# Designing a nanobody against a DUF4357 domain-containing protein

The target is a DUF4357 domain-containing protein from Bacilli.

Target sequence: MIVGTLGYRVFVPMVKKVEQDLSDDHSTYLYLKRKTKKSNRTVEAICERTSEGFVVLEGSCVEVIDSPVIPASLQELRKELIEANVIRNGILQEKQLFSSPSYAAAFVLGMNTNGRTDWRDKNGRTLKELEELIDE

Starting nanobody, numbered sequentially along the chain: QVQLQESGGGLVQAGGSLRLSCAASGITVSNSLLAWYRQTPGKQRERIAIITGGGDIDYVDSVKGRFTISRDDAKNTMYLQMNSLIPEDTAVYYCNLVSFSSPPFSDFWGRGTQVTVSS

The two are predicted to dock like this:
């Protein structure tokens, strides 16, 4: 009874694609929009929460500034991705996996930050708000 | 309800030009992340051009210098100017909008328009 399966728009629901996510655990999109203090630029980014972490998706903005105040490992990663043209014109060309929402936010913003308040679901609720609902 | 409608596709000879339009309703294109994708049979959809809400623009190498993405906020429409077309550009072209300004934050897609480039 699977023939003619309905439901999903071509892209949004089928972003889960080939991996089939036999145990899809929170494969949901989170959105970030924030103006950075140093450059006064608006950074817009999308990540997908998965069982492995927070995957910043291609097409996300990455603020590229000199001497960002972020963990050294993120500074090194950003340099490598810029040199490889994976970050090009301030835009990410390939997915990047991070272990925490704060690392994902710092990666795109070029500043240390609280990712639990930066990343929001489609309804505008922050990760902090969503986690507080669960903890009740 | 949000709708995106592509137009401007069709058959064109190699070396020719087309301009694709993506008219939005139910949502504004201003300050949105906008992109064009294309898909050929048997392949995954490929993002070929993007313009961010802040105005940053990028293209994949295969179209850089030939294609130009733009938007007209007054007409609530995004465009893709396609010059120097080659048969490899034959695909279904989709517009994509991601809203970051007000809920619902989501990405929206048009139905696609066929572009066929003949030799």
């Amino acid at each position: 009874m699977i023939v003619g399966t309905l439901g999903y728009r071509v892209f949004v629901p089928m972003v889960k694609k080939v991996e089939q996510d036999l145990s899809d655990d929170h494969s949901t999109y989170l959105y970030l929009k924030r103006k950075t203090k140093k450059s006064n630029r608006t950074v817009e980014a999308i990540c997908e929460r998965t069982s492995e972490g927070f995957v910043v998706l291609e097409g996300s903005c990455v603020e590229v500034i000199d001497s960002p105040v972020i963990p050294a490992s993120l500074q090194e990663l950003r340099k490598e991705l810029i040199e490889a043209n994976v970050i090009r014109n301030g835009i990410l060309q390939e997915k990047q996996l991070f272990s925490s929402p704060s690392y994902a936010a710092a990666f795109v913003l070029g500043m240390n930050t609280n990712g639990r308040t930066d990343w929001r679901d489609k309804n505008g609720r922050t990760l902090k708000e969503l986690e507080e609902l669960i903890d009740e | 309800q949000v709708q995106l409608q592509e137009s401007g596709g069709g058959l064109v000879q190699a070396g020719g030009s087309l301009r694709l339009s993506c008219a939005a309703s139910g949502i504004t294109v201003s300050n949105s992340l906008l992109a064009w994708y294309r898909q050929t049979p048997g392949k995954q959809r490929e993002r070929i051009a993007i313009i961010t809400g802040g105005g940053d623009i990028d293209y994949v190498d295969s179209v850089k210098g030939r294609f130009t993405i733009s938007r007209d906020d007054a007409k609530n429409t995004m465009y893709l100017q396609m010059n120097s077309l080659i048969p490899e550009d034959t695909a279904v072209y989709y517009c994509n909008l991601v809203s970051f300004s007000s809920p619902p934050f989501s990405d929206f897609w048009g139905r696609g328009t066929q572009v066929t480039v003949s030799s």

No affinity measurements underlie these comparisons; structures and outcomes alike are predictions.

## Round 1

What happens to binding when CDR2 carries T to I at position 52, G to R at 53 and D to S at 56?

Result: Predicted binding deteriorates sharply, and no reliable pose emerges. In the parent, T52 rests on target C61 and I91, G53's backbone hydrogen-bonds to target E44, and D56 pairs with target R41. Serine cannot keep that salt bridge, and arginine may crowd the loop.

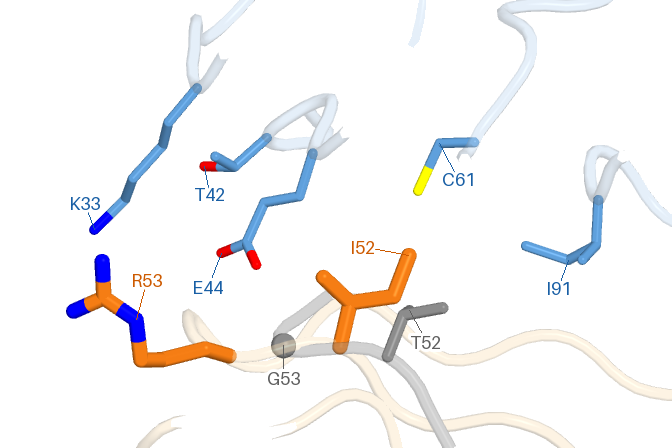
Substitutions at binder positions 52 and 53 near target E44, C61 and I91, with old side chains gray, new ones orange and target residues blue. In every panel, a dashed line is a polar contact in that particular model; the text goes by what most predictions agree on, which may be fewer bonds.

## Round 2

Where do G to E at position 53 (CDR2), V to N at 98 and F to L at 100 (both CDR3) leave us relative to the parent?

Result: Far below it in the prediction, with no dependable pose. The parent's V98 and F100 cover target Y31 and I46, with F100 also reaching L32, K33, E44 and A45. More polar or smaller replacements may cover these strands poorly, and glutamate may repel target E44.

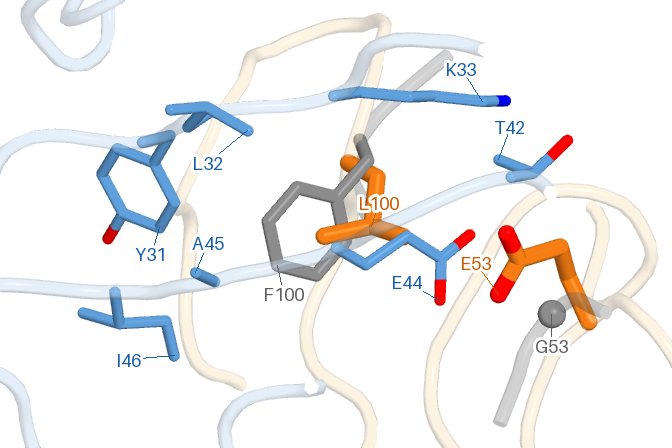
Substitutions at binder positions 100 and 53, overlaid on the parent's pose near target Y31, E44 and I46.

## Round 3

Is it bad news to make G to A at positions 53 and 54 (CDR2) and F to K at 100?

Result: Neither good nor bad, as computed. The pose is different, however: A53 lies against target E132 and L133, and K100 against L133. The tie therefore says little about lysine at the original site. We keep the parent.

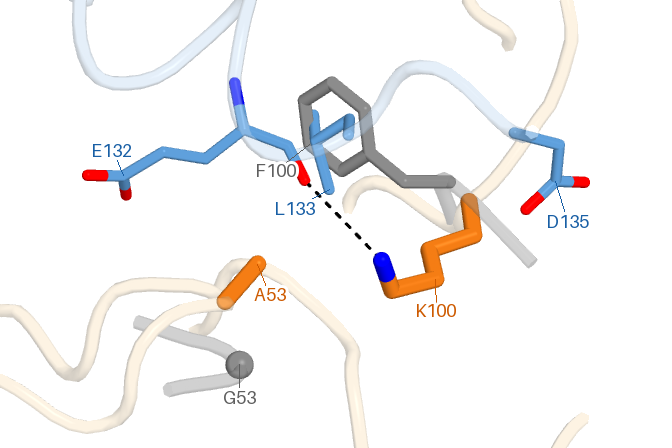
Substitutions at binder positions 100 and 53 near target E132 and L133, with the old binder overlaid on the new pose.

## Round 4

Does CDR3 with F to Y at position 100, P to S at 103 and S to A at 106 bind less well?

Result: Yes, much less well by prediction, and its placement is uncertain. The parent's P103 sits against target N123 and G124, while S106 only grazes target Y31. Losing proline may loosen the loop, or tyrosine's hydroxyl may fit poorly.

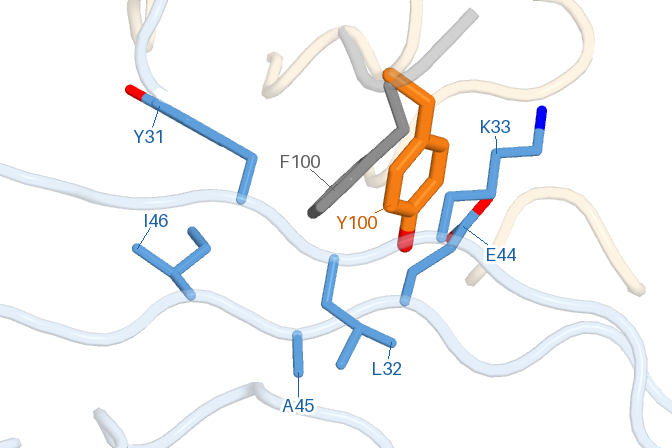
F to Y at binder position 100, overlaid on the parent's pose near target Y31, K33 and I46.

## Round 5

What happens with S to E at position 101, in CDR3?

Result: Binding probably improves in the model. Serine scarcely reaches target K33, whereas the longer, negative glutamate forms a salt bridge with it. Framework R47 also gains one with target E58. This becomes the parent.

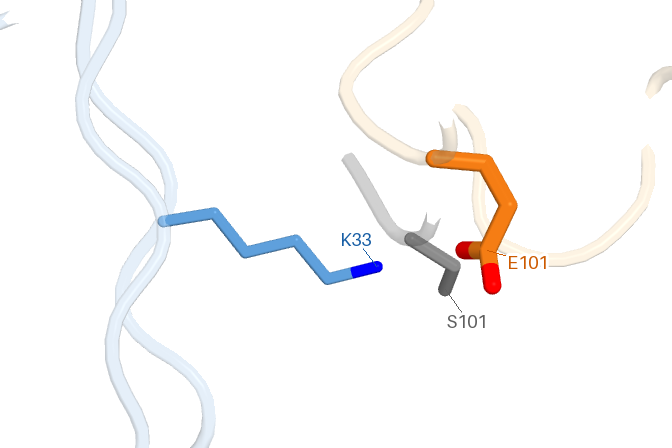
S to E at binder position 101, beside target K33.

## Round 6

Where does CDR2 with I to L at position 50, T to S at 52 and G to S at 53 land?

Result: On par, by prediction. L50 keeps isoleucine's contacts with target G59 and I91. S52 gives up most of threonine's packing, but S53 adds a hydrogen bond to target E44, and binder D58 settles against target I91. Gains and losses may cancel; the parent stays.

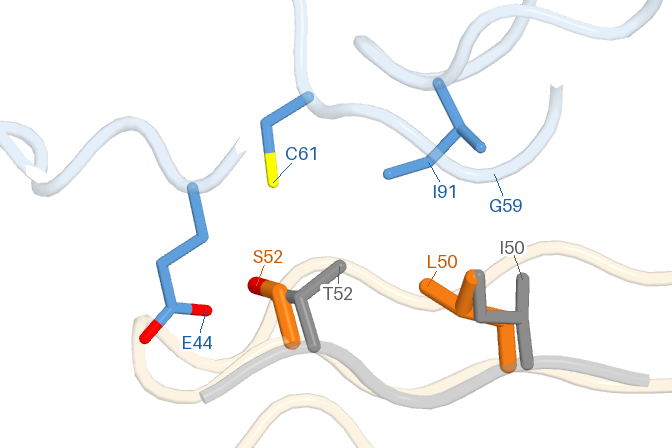
Substitutions at binder positions 50 and 52 near target G59, C61 and I91.

## Round 7

Is F to W at position 105, in CDR3, bad news?

Result: Yes, predicted binding falls. Both rings lie against target Y31 and R120, and the backbone hydrogen bond with target K122 survives. Tryptophan trades packing on K122 for G124, so the larger ring may fit this spot less well.

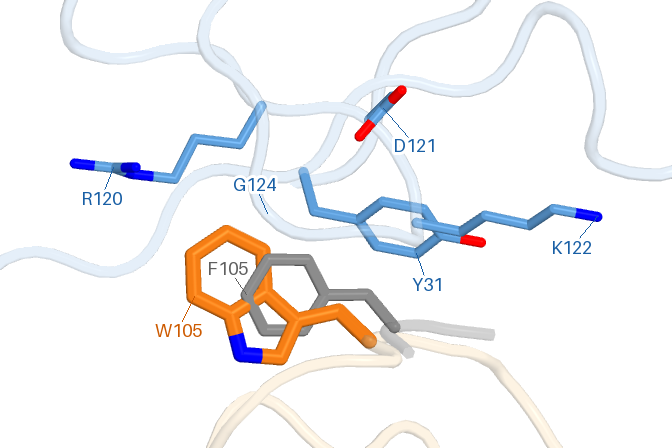
F to W at binder position 105, among target Y31, R120, K122 and G124.

## Round 8

Does I to L at position 50, by itself, weaken binding?

Result: Yes, greatly, in the prediction. Leucine still touches target G59 and I91, but binder R47 loses its salt bridge to target E58. The contacts hardly explain so large a drop. Round 6 tolerated this same leucine, so its effect seems to depend on its neighbours.

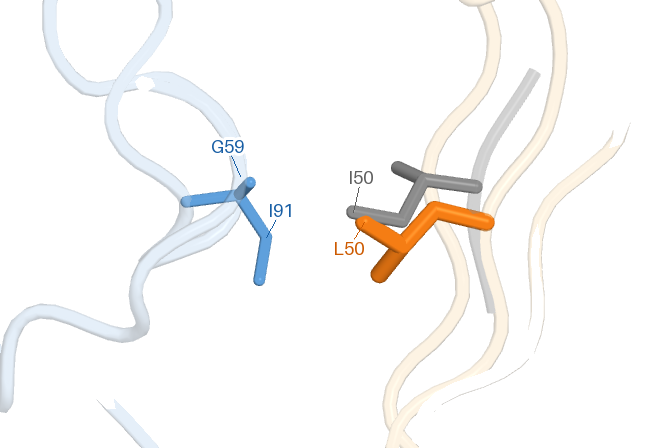
I to L at binder position 50, beside target G59 and I91.

## Round 9

What happens with D to Y at position 58 (CDR2), F to K at 100 and F to V at 105?

Result: Predicted binding deteriorates badly, leaving no trustworthy pose. The parent's D58 forms a salt bridge with target R88 and hydrogen bonds with N89 and Q93. That charge disappears along with both rings covering target Y31, so we cannot single out a cause.

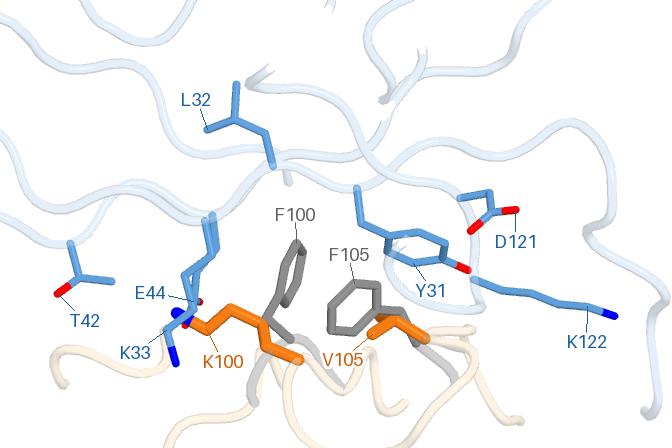
Substitutions at binder positions 100 and 105, overlaid on the parent's pose near target Y31, K33 and K122.

## Round 10

Where do D to N at position 58, F to L at 105 and S to D at 106 land?

Result: Far below the parent, as computed, without a settled pose. Asparagine keeps aspartate's shape but cannot form a salt bridge with target R88. Leucine lacks a flat aromatic face for target Y31, and D106 brings charge near that ring. Any of these could contribute.

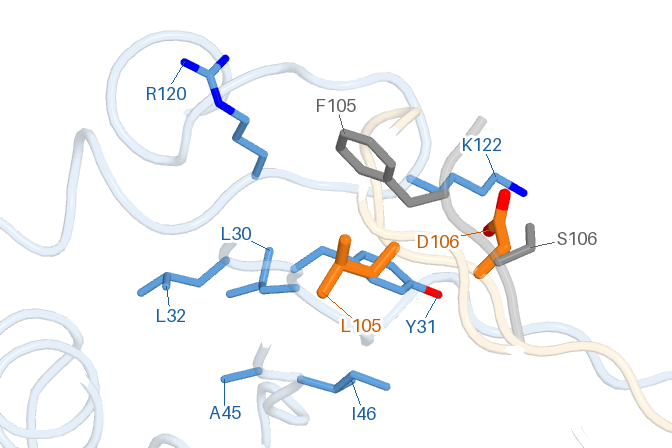
Substitutions at binder positions 105 and 106, overlaid on the parent's pose near target Y31, R120 and K122.

## Round 11

Is it bad news to make L to R at position 33 (CDR1), G to S at 54 and D to E at 56?

Result: No, the prediction is very good news. Leucine only brushed the target, whereas R33 packs against target G59 and hydrogen-bonds to its backbone. S54 bonds to the backbone of target T42, E56 keeps the bridge to target R41, and framework Y37 gains a bond to target E58. These polar additions plausibly outweigh lost packing on target I91 and L32. All three substitutions carry forward.

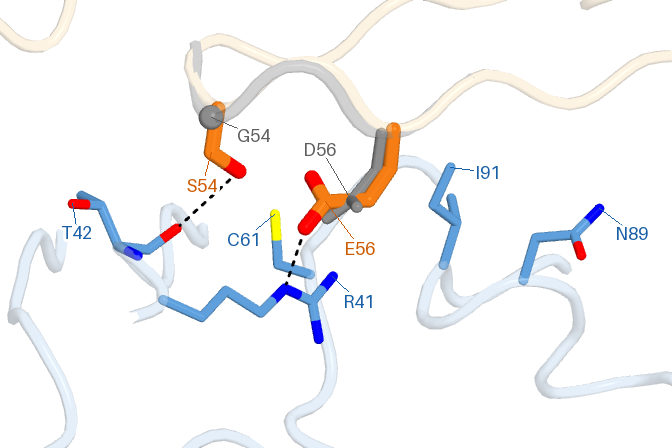
Substitutions at binder positions 56 and 54 near target R41 and T42.

## Round 12

Do S to I at position 54, F to L at 100 and P to Y at 103 weaken binding?

Result: Yes, markedly, in the model. I54 touches target T42 without serine's hydrogen bond, and Y103 keeps proline's partners. L100 gains a backbone bond to target K33 but no longer reaches A45 or I46, suggesting it is too small. Binder G53 also loses its bond to target E44.

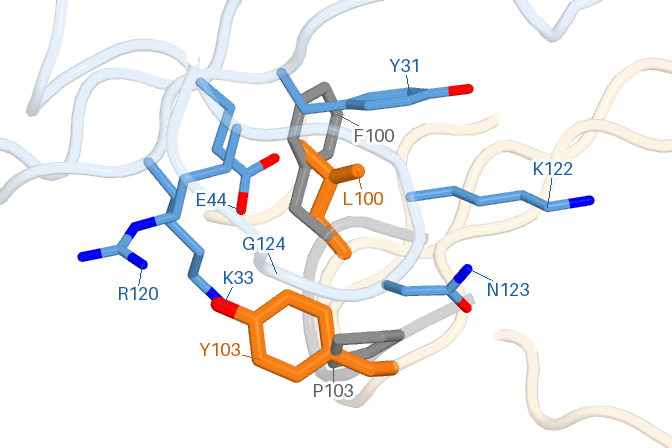
Substitutions at binder positions 100 and 103 near target Y31, K33, N123 and G124.

## Round 13

What happens with S to G at position 102, in CDR3?

Result: Predicted binding stays about level. Neither residue touches the target consistently, which may explain the tolerance. Small gains at binder F100 and D107 bring no clear benefit, and the parent stays.

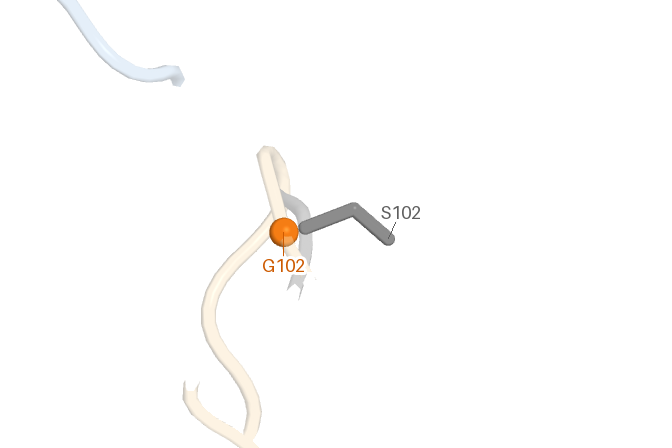
S to G at binder position 102, with no target residue close enough to draw.

## Round 14

Where do S to A at position 32 (CDR1), S to N at 99 and F to S at 108 (both CDR3) land?

Result: Above the parent, by prediction. Positions 32 and 99 stay clear of the target. F108 had no lasting contact either, but serine's hydroxyl bonds to target D24. That may help, although binder S54 loses its bond to target T42. This trio joins the parent.

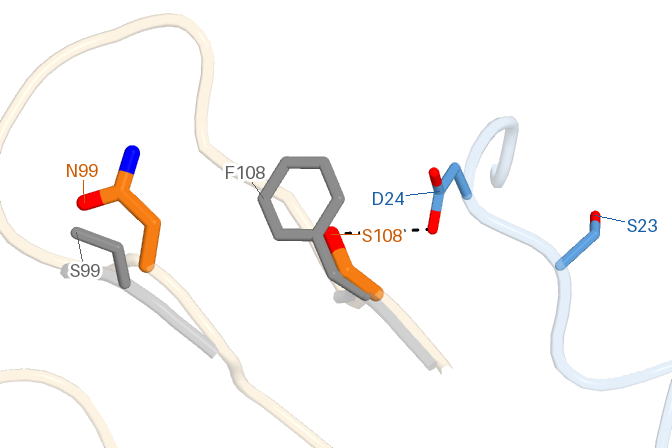
Substitutions at binder positions 108 and 99, with target S23 and D24.

## Round 15

Is it bad news for CDR3 to carry F to S at position 100, S to R at 106 and D to A at 107?

Result: Yes, very bad for predicted binding. S100 only skims the strands that phenylalanine covered, R106 finds no stable partner, and A107 loses aspartate's contact with target H26. The pose shifts, and binder R33 and G53 lose their hydrogen bonds, perhaps because the ring anchored the arrangement.

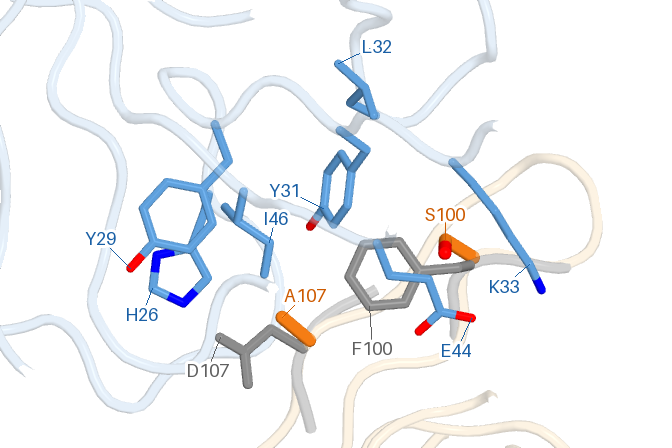
Substitutions at binder positions 100 and 107 near target H26, Y31, K33 and I46.

## Round 16

Do I to T at position 50, F to H at 100 and P to Y at 103 weaken binding?

Result: Yes, severely in the prediction, with no credible pose. More polar side chains replace those resting on target G59, the Y31 and I46 patch, and N123 and G124. Poorer nonpolar packing is a plausible cause.

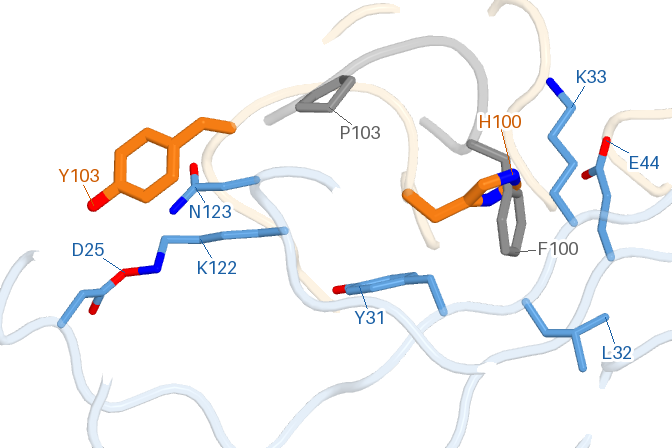
Substitutions at binder positions 100 and 103, with target Y31, K33 and N123.

## Round 17

What happens with R to M at position 33, E to D at 56 and S to F at 108?

Result: Binding probably deteriorates in the model. M33 leans on target E44 and lacks arginine's bond to G59, while F108 cannot bond to target D24. D56 retains the bridge to target R41. Binder S54 regains its bond to target T42, but Y37 lets go of target E58 and V98 of target I46. The polar losses may dominate.

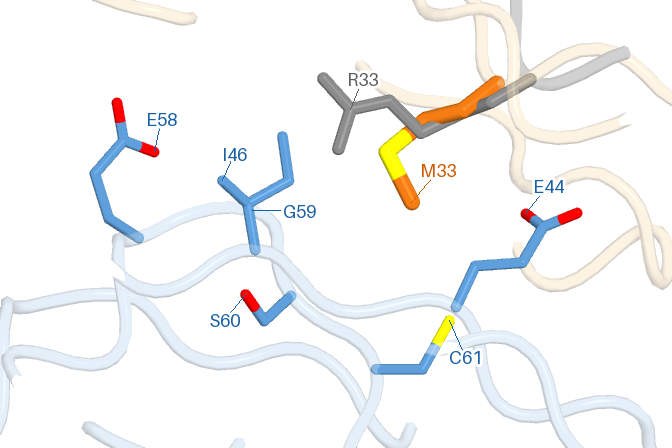
R to M at binder position 33 near target E44, E58 and G59.

## What does this target want?

The best design comes from round 14 and also carries the substitutions of rounds 5 and 11. It is predicted to bind far better than the start, with a confidently modelled interface.

Final sequence: QVQLQESGGGLVQAGGSLRLSCAASGITVSNARLAWYRQTPGKQRERIAIITGSGEIDYVDSVKGRFTISRDDAKNTMYLQMNSLIPEDTAVYYCNLVNFESPPFSDSWGRGTQVTVSS

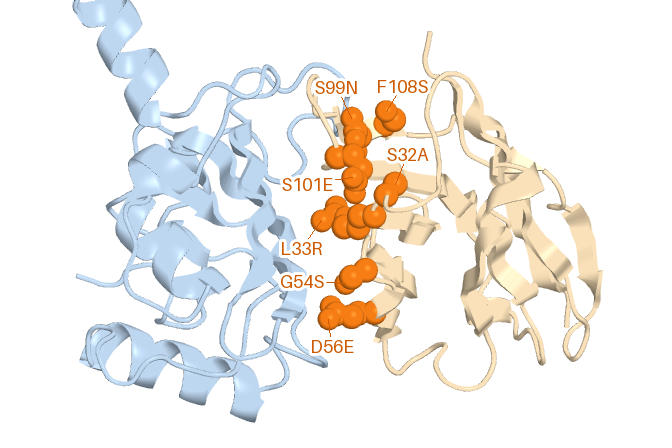
The final complex, with the target pale blue, the binder pale orange and side chains that differ from the start as orange spheres.

The predictions favor a hydrophobic CDR3 core: F100 across target Y31, K33 and E44 to I46, V98 on I46, F105 on Y31 and R120, and P103 on N123 and G124. Every variant replacing F100 fares far worse or binds elsewhere, though none changes it alone.

Around that core they favor complementary charges: binder E101 for target K33, an acid at 56 for target R41, binder D58 for target R88, and binder R47 for target E58. The better designs also offer hydrogen-bond donors, with R33 reaching target G59, Y37 target E58 and S108 target D24. Of the retained substitutions, only E101 is tested alone.

The predictions argue against tryptophan at 105 and against leucine alone at 50. More tentatively, they disfavor bulky, charged residues at 53 and stripping away the core's rings or the surrounding charges.